# Mutating a minibinder against a MalT-like TPR protein

The target is a MalT-like TPR region domain-containing protein from fabids, possibly a single domain of it. The site is a largely helical surface that mixes nonpolar and charged side chains. The starting binder has 63 residues and meets this surface mainly through its second helix.

Target sequence: MICFCYRMALEKDPGYIRALIVMGQARLQEGLCAEATDHLERAISNLILTGHPTAEDVDHLILASQWAGVAYIRQGKNAEGIMHLERITSLEEPEDPNSKAHYFDGLLLLASALSKEDRNAEAVKYLRLVVAYDPSRKEFLDQCL

Starting binder sequence: MNKELQKKASIIIKAFLEVVARGLPSEEDQKKEDELFSLFKEISRLLIPEFIRVYFLEEKRNQ

Structure prediction before any mutation:
């Protein structure tokens, strides 16, 4: 349903950020990781060129970076996944509650990838921030200590 | 999936794209598209943590 709507949108406007993000996630769910990363990296490239990003641009960048991270991790390309997820750490923490939740989900995913790469000290740094925001995530921090 | 629901979503997106091309979106068109993207964000909030849990559990199982 959602991906059908955004597929139509992307055919009309190939640079439509929301459509690139939604279709990137949809391609990933279909197991088409290369197509997923293509869509998501196009969205990210367009967003990075924005000199004064709006809150919506930041929200889109968080979402695109999260899904690009997942797409690379599923391919076993942890270094590429970490690169995308680290971008989230350079963004200001959003004020909007929904965007803030996605921001911390991104940090959790980043920490998980760092831990798998034996970079636990870095992972713990981000996990402490995640647990401060959402104490129900404490299990993830405990596994790295 | 209900084909009537899919048809409604398609109509909303097509209308929004035409308005974007003209540069004068109606409040209703923008609201419908915002609702669709909000649903996508809700789905992401469910999927990402579950992926992370499986990702960690798979690592422990392989130890």
């Amino acid at each position: 349903m959602i991906c059908f709507c955004y597929r139509m949108a992307l055919e009309k406007d190939p640079g439509y950020i929301r459509a690139l993000i939604v279709m990137g996630q949809a391609r990933l769910q279909e197991g088409l990781c290369a197509e997923a990363t293509d869509h998501l990296e196009r969205a990210i490239s367009n967003l990075i060129l924005t000199g004064h990003p709006t809150a919506e641009d930041v929200d889109h960048l968080i979402l695109a970076s999260q899904w690009a991270g997942v797409a690379y991790i599923r391919q076993g390309k942890n270094a590429e996944g970490i690169m995308h997820l680290e971008r989230i750490t350079s963004l200001e923490e959003p004020e909007d509650p929904n965007s803030k939740a996605h921001y911390f989900d991104g940090l959790l995913l980043l920490a998980s990838a760092l831990s798998k790469e034996d970079r636990n000290a870095e992972a713990v740094k981000y996990l402490r921030l995640v647990v401060a925001y959402d104490p129900s995530r404490k299990e993830f921090l405990d596994q790295c200590l | 999936m209900n084909k009537e629901l899919q048809k409604k979503a398609s109509i909303i997106i097509k209308a929004f794209l035409e308005v974007v091309a003209r540069g004068l979106p109606s409040e209703e068109d923008q609201k419908k598209e915002d609702e669709l993207f909000s649903l996508f964000k809700e789905i992401s909030r469910l999927l990402i943590p579950e992926f992370i849990r499986v990702y960690f559990l798979e690592e422990k199982r392989n130890q």

All structures and outcomes here are computed by a structure prediction model, and real binding may differ. Each step mutates the running best, initially the starting binder, and is compared with it. Mutated positions always belong to the binder.

## Step 1: S to K at position 44

Changing S to K at position 44, in the second helix, leaves predicted affinity about the same. The serine packs against and hydrogen-bonds to target W67, whereas the longer lysine touches target Q25 and hydrogen-bonds to Q29. One polar contact appears to substitute for another, and the mutation is not kept.

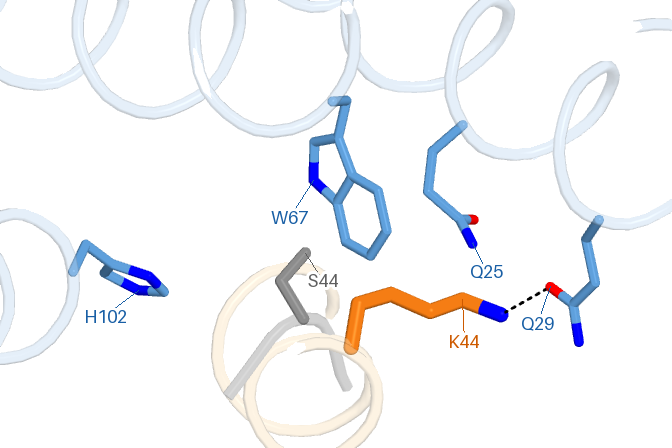
S to K at position 44 near target Q25, Q29 and W67, with the old side chain gray, the new one orange and target residues blue. Each close-up shows one of several predicted models, with close polar atoms joined by dashes; the text counts only contacts that most of the models share.

## Step 2: F to M at position 40 and E to Y at position 59

With F to M at position 40 and E to Y at position 59, the binder is predicted to bind worse. F40 lies against target I21, V22 and Q25, while E59 has no consistent partner. The variant cannot be placed reliably, and the two effects cannot be separated. Both mutations are dropped.

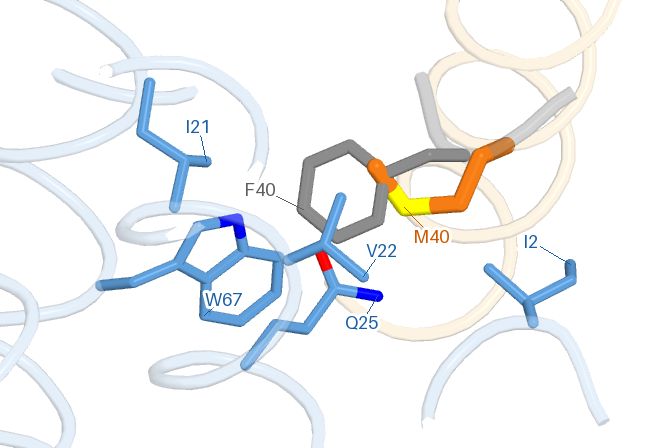
F to M at position 40, with target I21, V22 and Q25.

## Step 3: F to E at position 56

F to E at position 56 makes little difference to predicted affinity. The ring rests on target S112 and F140, while the glutamate only grazes target Q143, and binder F51 shifts some of its contacts. The ring therefore seems dispensable, but the running best is unchanged.

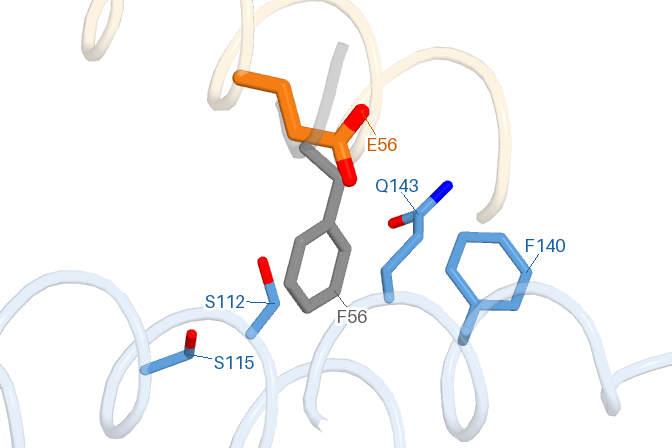
F to E at position 56, with target S112, F140 and Q143.

## Step 4: K to L at position 60

Predicted affinity decreases sharply with K to L at position 60. This lysine, near the binder's C-terminus, touches target Q143, and the leucine variant has no dependable pose. Leucine may suit these polar surroundings poorly, although so modest a contact does not explain the size of the loss. K60 stays.

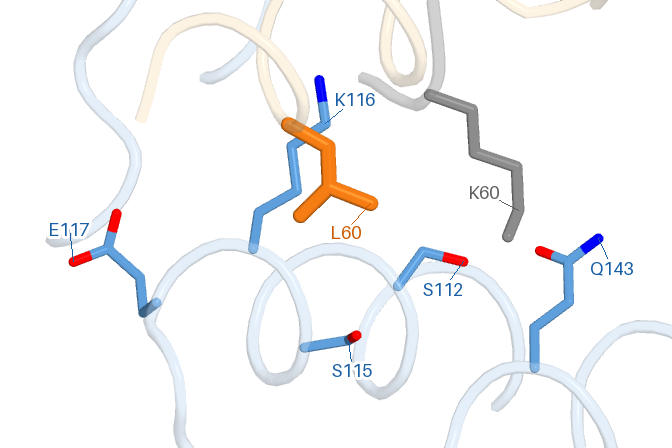
K to L at position 60, overlaid on the earlier pose, with target S115, K116 and Q143.

## Step 5: I to L at position 48 and I to V at position 52

Combining I to L at position 48 with I to V at position 52 decreases predicted affinity. I48 contacts target W67, and I52 sits against target L108, L109 and F140. The variant's placement is uncertain. Altered shape or reduced bulk could loosen this nonpolar fit, but neither mutation is isolated, and neither is kept.

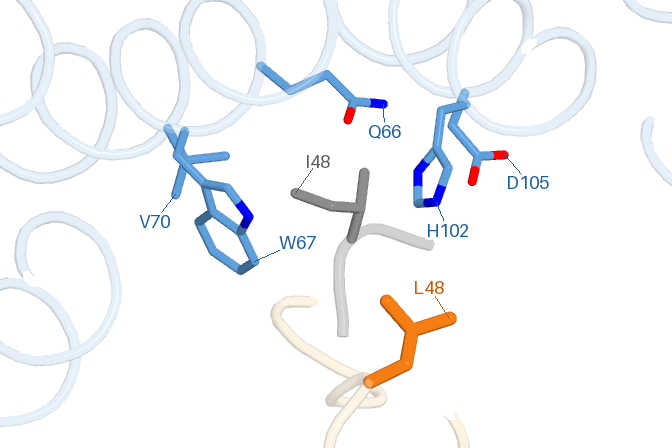
I to L at position 48, overlaid on the earlier pose, with target W67 and V70.

## Step 6: F to N at position 51

The variant with F to N at position 51 is predicted to bind much worse. The phenylalanine covers target V70, I73, R74 and L109, and without it the model finds no convincing arrangement. A small polar amide probably cannot cover this mostly hydrophobic patch, so F51 remains.

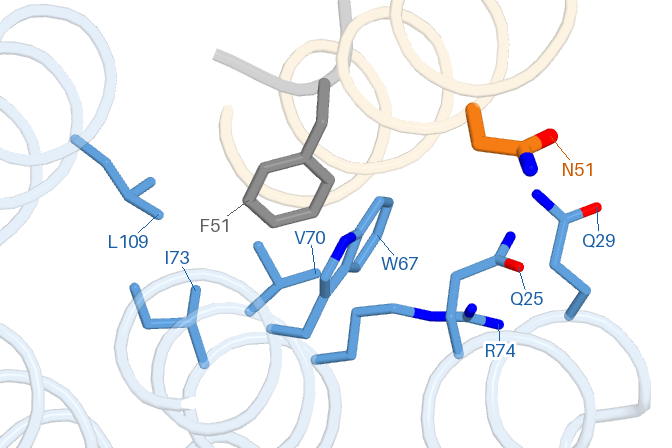
F to N at position 51, overlaid on the earlier pose, with target V70, I73, R74 and L109.

## Step 7: S to F at position 10 and R to N at position 45

S to F at position 10 together with R to N at position 45 lowers predicted affinity. S10, in the first helix, has no regular target contact. R45 lies along target A101 and H102 and forms a salt bridge with D105. Losing that charge pair is a plausible cause, but the pose is unreliable and either mutation could contribute. Both are discarded.

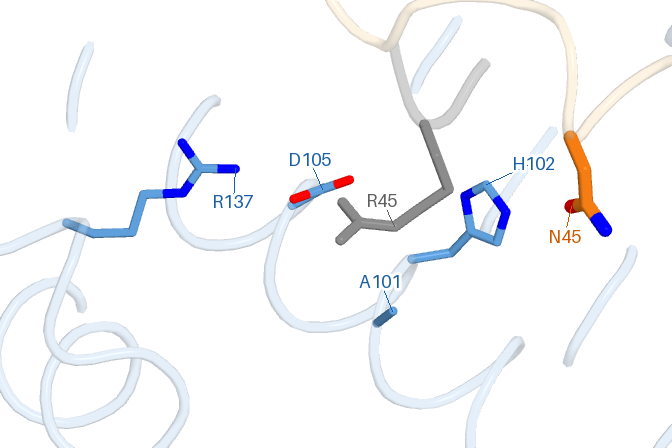
R to N at position 45, overlaid on the earlier pose, with target A101, H102 and D105.

## Step 8: M to W at position 1 and K to R at position 41

Predicted affinity is essentially unchanged by M to W at position 1 and K to R at position 41. Neither N-terminal residue engages the target steadily. Arginine reproduces the lysine's salt bridge with target D59, its packing against L63 and its backbone hydrogen bond with H102. Either positive residue seems to serve, and the pair is not adopted.

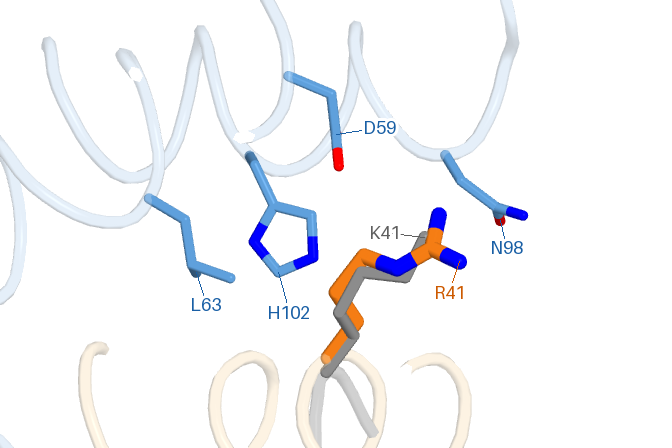
K to R at position 41, with target D59, L63 and H102.

## Step 9: P to D at position 49

P to D at position 49 increases predicted affinity. Proline merely touches target R137, whereas aspartate forms a salt bridge with it. Removing a proline from the second helix may also ease its geometry. The pose shifts, bringing binder I13 onto target V22 and A26 and taking binder E33 and F37 off target Y6. This variant becomes the running best.

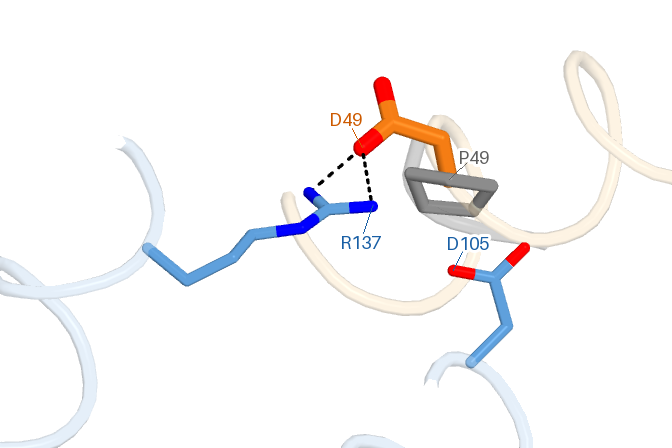
P to D at position 49, with target D105 and R137.

## Step 10: R to Q at position 53

With R to Q at position 53, the binder is predicted to bind worse. The arginine forms a salt bridge with target E139, although it also lies near the like-charged R137. Glutamine only brushes target R137 and F140, and the pose moves again. The bridge apparently outweighs any repulsion, and R53 is retained.

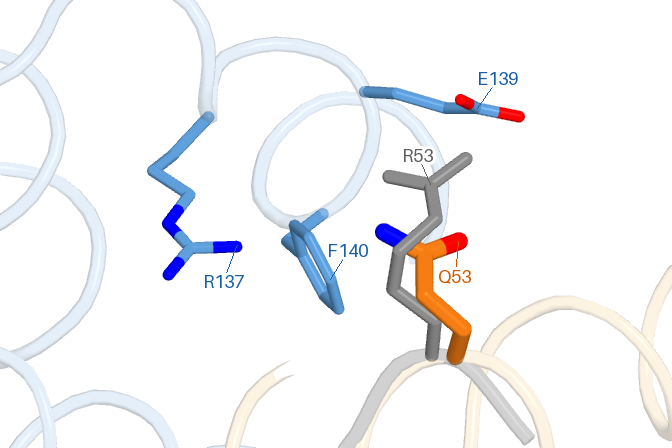
R to Q at position 53, with target R137, E139 and F140.

## Step 11: I to N at position 52

Predicted affinity decreases with I to N at position 52. Asparagine keeps the same target neighbors, L108, L109 and F140, while the first helix rearranges its contacts. The likely cost is chemical, since an amide gives up water to sit among side chains that cannot hydrogen-bond to it. I52 stays.

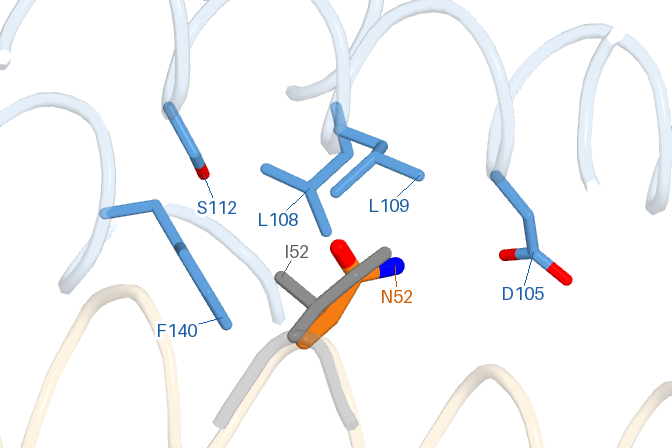
I to N at position 52, with target L108, L109 and F140.

## Step 12: F to L at position 40

Changing F to L at position 40 decreases predicted affinity. Of target I21, V22 and Q25, the smaller leucine reaches only V22. Binder I13 also loses its contacts with target V22 and A26, so the cost may lie partly in the first helix. The mutation is set aside.

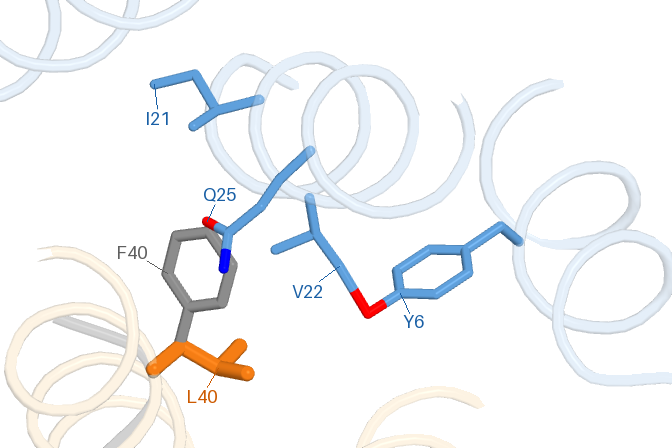
F to L at position 40, with target I21, V22 and Q25.

## Step 13: K to R at position 7 and Y to N at position 55

The binder with K to R at position 7 and Y to N at position 55 is predicted to bind better. Position 7 has no lasting target contact either way. Y55 packs against target I73, S112, A113 and K116, with a backbone hydrogen bond to K116, whereas asparagine hardly reaches K116.

Elsewhere, binder F37 gains target L63 and binder I48 gains target L109. Removing the bulky ring may let the helix settle differently, but neither mutation can be credited alone. Both enter the running best.

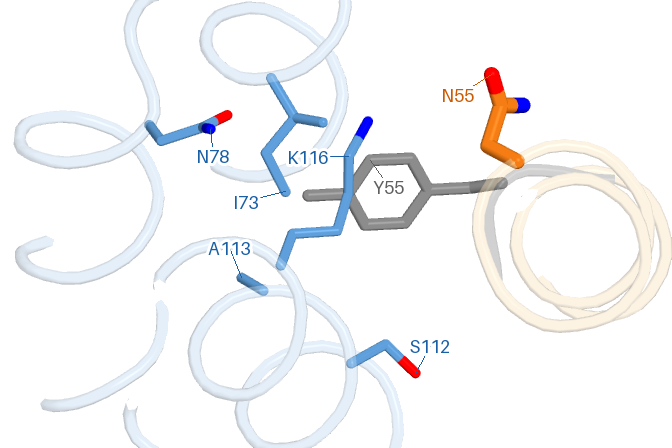
Y to N at position 55, with target I73, S112, A113 and K116.

## Step 14: F to W at position 37

Predicted affinity increases with F to W at position 37. Tryptophan keeps the phenylalanine's contacts with target R18, V22, H60 and L63 and also reaches I21. The larger ring probably fills this part of the site more completely. W37 is carried forward.

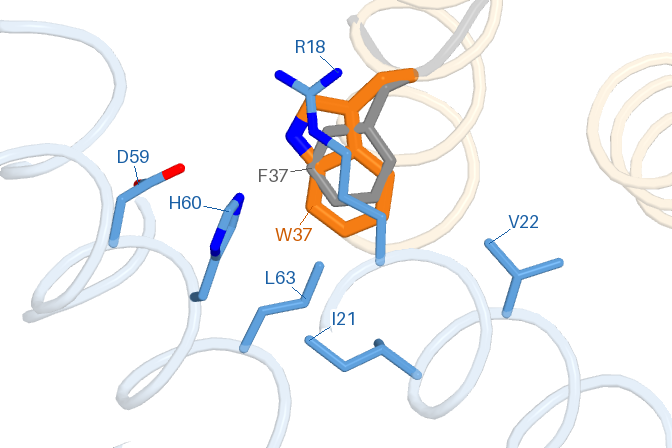
F to W at position 37, with target R18, I21, V22, H60 and L63.

## Step 15: W to F at position 37 and N to Y at position 55

W to F at position 37 with N to Y at position 55 greatly decreases predicted affinity. F37 no longer reaches target I21, and Y55 regains its former contacts, yet the added packing does not compensate. The result agrees with steps 13 and 14, though it does not isolate position 55. W37 and N55 remain.

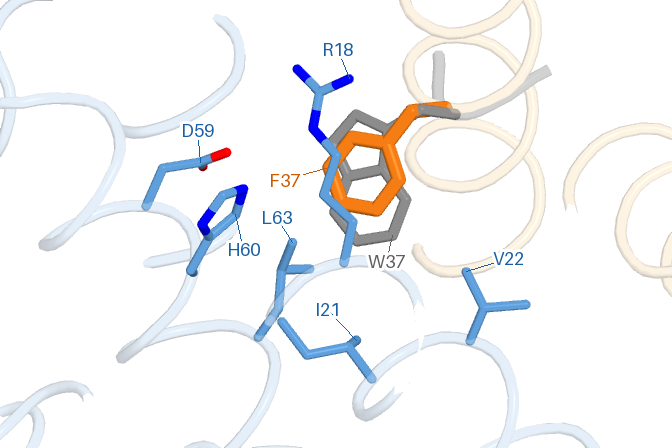
W to F at position 37, with target R18, I21, V22, H60 and L63.

## Step 16: F to L at position 40

F to L at position 40, now alongside W37, leaves predicted affinity roughly level. Leucine again touches only target V22, giving up I21, Q25 and L63. Unlike in step 12, binder I13 holds its contacts, and W37 now covers target I21, which may make the ring at position 40 less necessary. The running best keeps F40.

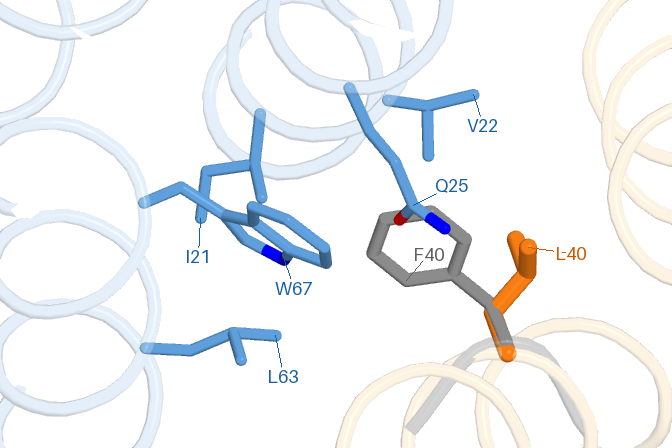
F to L at position 40, with target I21, V22, Q25 and L63.

## Step 17: R to K at position 45

With R to K at position 45, the binder is predicted to bind far worse. Lysine preserves the salt bridge with target D105 but loses H102, and the bridge between binder R53 and target E139 also disappears. Charge alone seems insufficient, perhaps because arginine's flat guanidinium group both packs and pairs. The mutation is not kept.

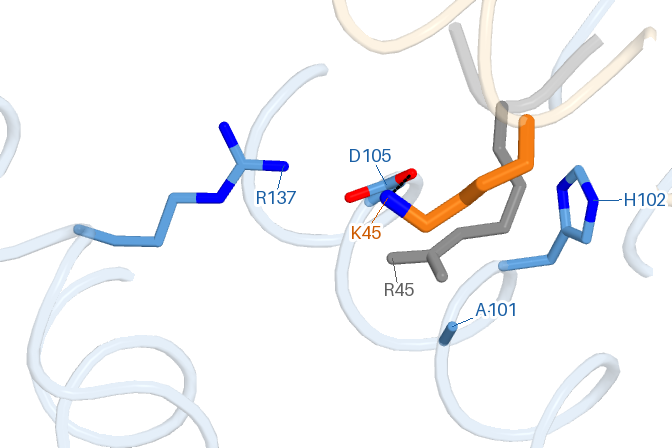
R to K at position 45, with target A101, H102 and D105.

## Step 18: R to N at position 45

R to N at position 45, this time alone, causes a large decrease in predicted affinity. Asparagine hydrogen-bonds to target D105 but loses the salt bridge and the packing against A101 and H102. Together with step 17, this suggests that both the charge and the shape of arginine matter. R45 stays.

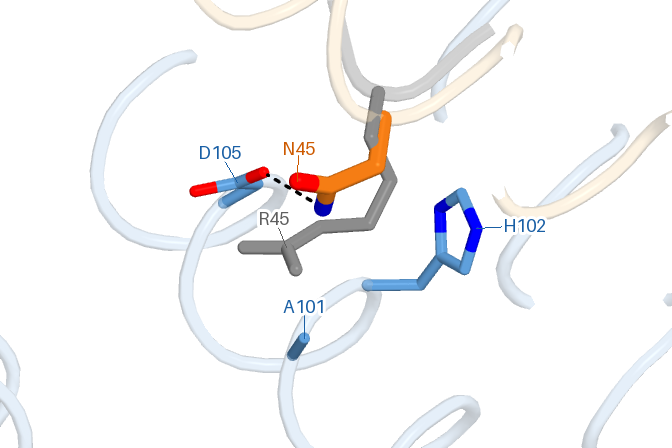
R to N at position 45, with target A101, H102 and D105.

## Step 19: F to W at position 51 and I to L at position 52

Predicted affinity barely moves with F to W at position 51 and I to L at position 52. W51 keeps target V70, I73 and L109 but not R74, and L52 keeps target L108, L109 and F140. Both preserve nonpolar bulk, which may explain the tolerance. The running best is unchanged.

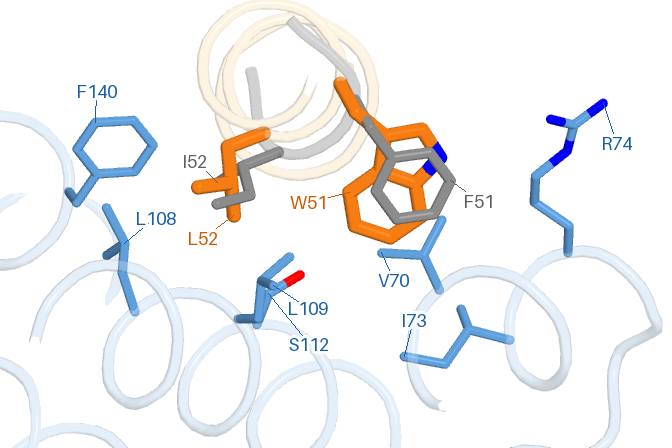
F to W at position 51 and I to L at position 52, with target V70, I73, L108, L109 and F140.

## The best design

The best design comes from step 14. It carries K to R at position 7, F to W at position 37, P to D at position 49 and Y to N at position 55. It is predicted to bind much better than the starting binder, and its interface is modelled with confidence.

Final binder sequence: MNKELQRKASIIIKAFLEVVARGLPSEEDQKKEDELWSLFKEISRLLIDEFIRVNFLEEKRNQ

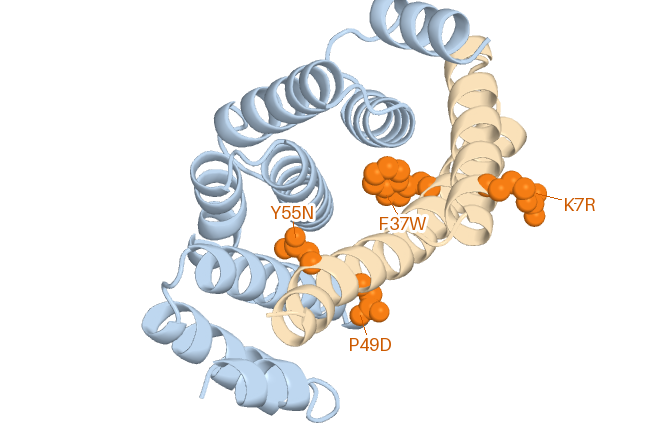
The final complex, with the target pale blue, the binder pale orange and side chains that differ from the start as orange spheres.

## What the target wants from a binder

The predictions favor a long helix with two nonpolar clusters. In one, binder W37 and F40 cover target I21, V22 and L63, with tryptophan preferred at position 37 and leucine tolerated at position 40 only in the later design. In the other, an aromatic at position 51 and isoleucine or leucine at position 52 cover target V70, I73, L108, L109 and F140. Between them, binder S44, L47 and I48 meet target W67.

Charges should complement the target: arginine specifically at position 45 for target D105, aspartate at position 49 for R137, and arginine at position 53 for E139. Lysine or arginine at position 41 pairs with target D59, and binder E33 and D34, which no step varies, pair with target R18.

The predictions disfavor asparagine at positions 51 and 52, lysine or asparagine at position 45, glutamine at position 53 and leucine at position 60. Positions 44 and 56 appear more permissive. More contact is not always favored: at position 55, the better-predicted designs carry a small asparagine instead of a closely packed tyrosine, although that mutation is only tested alongside others.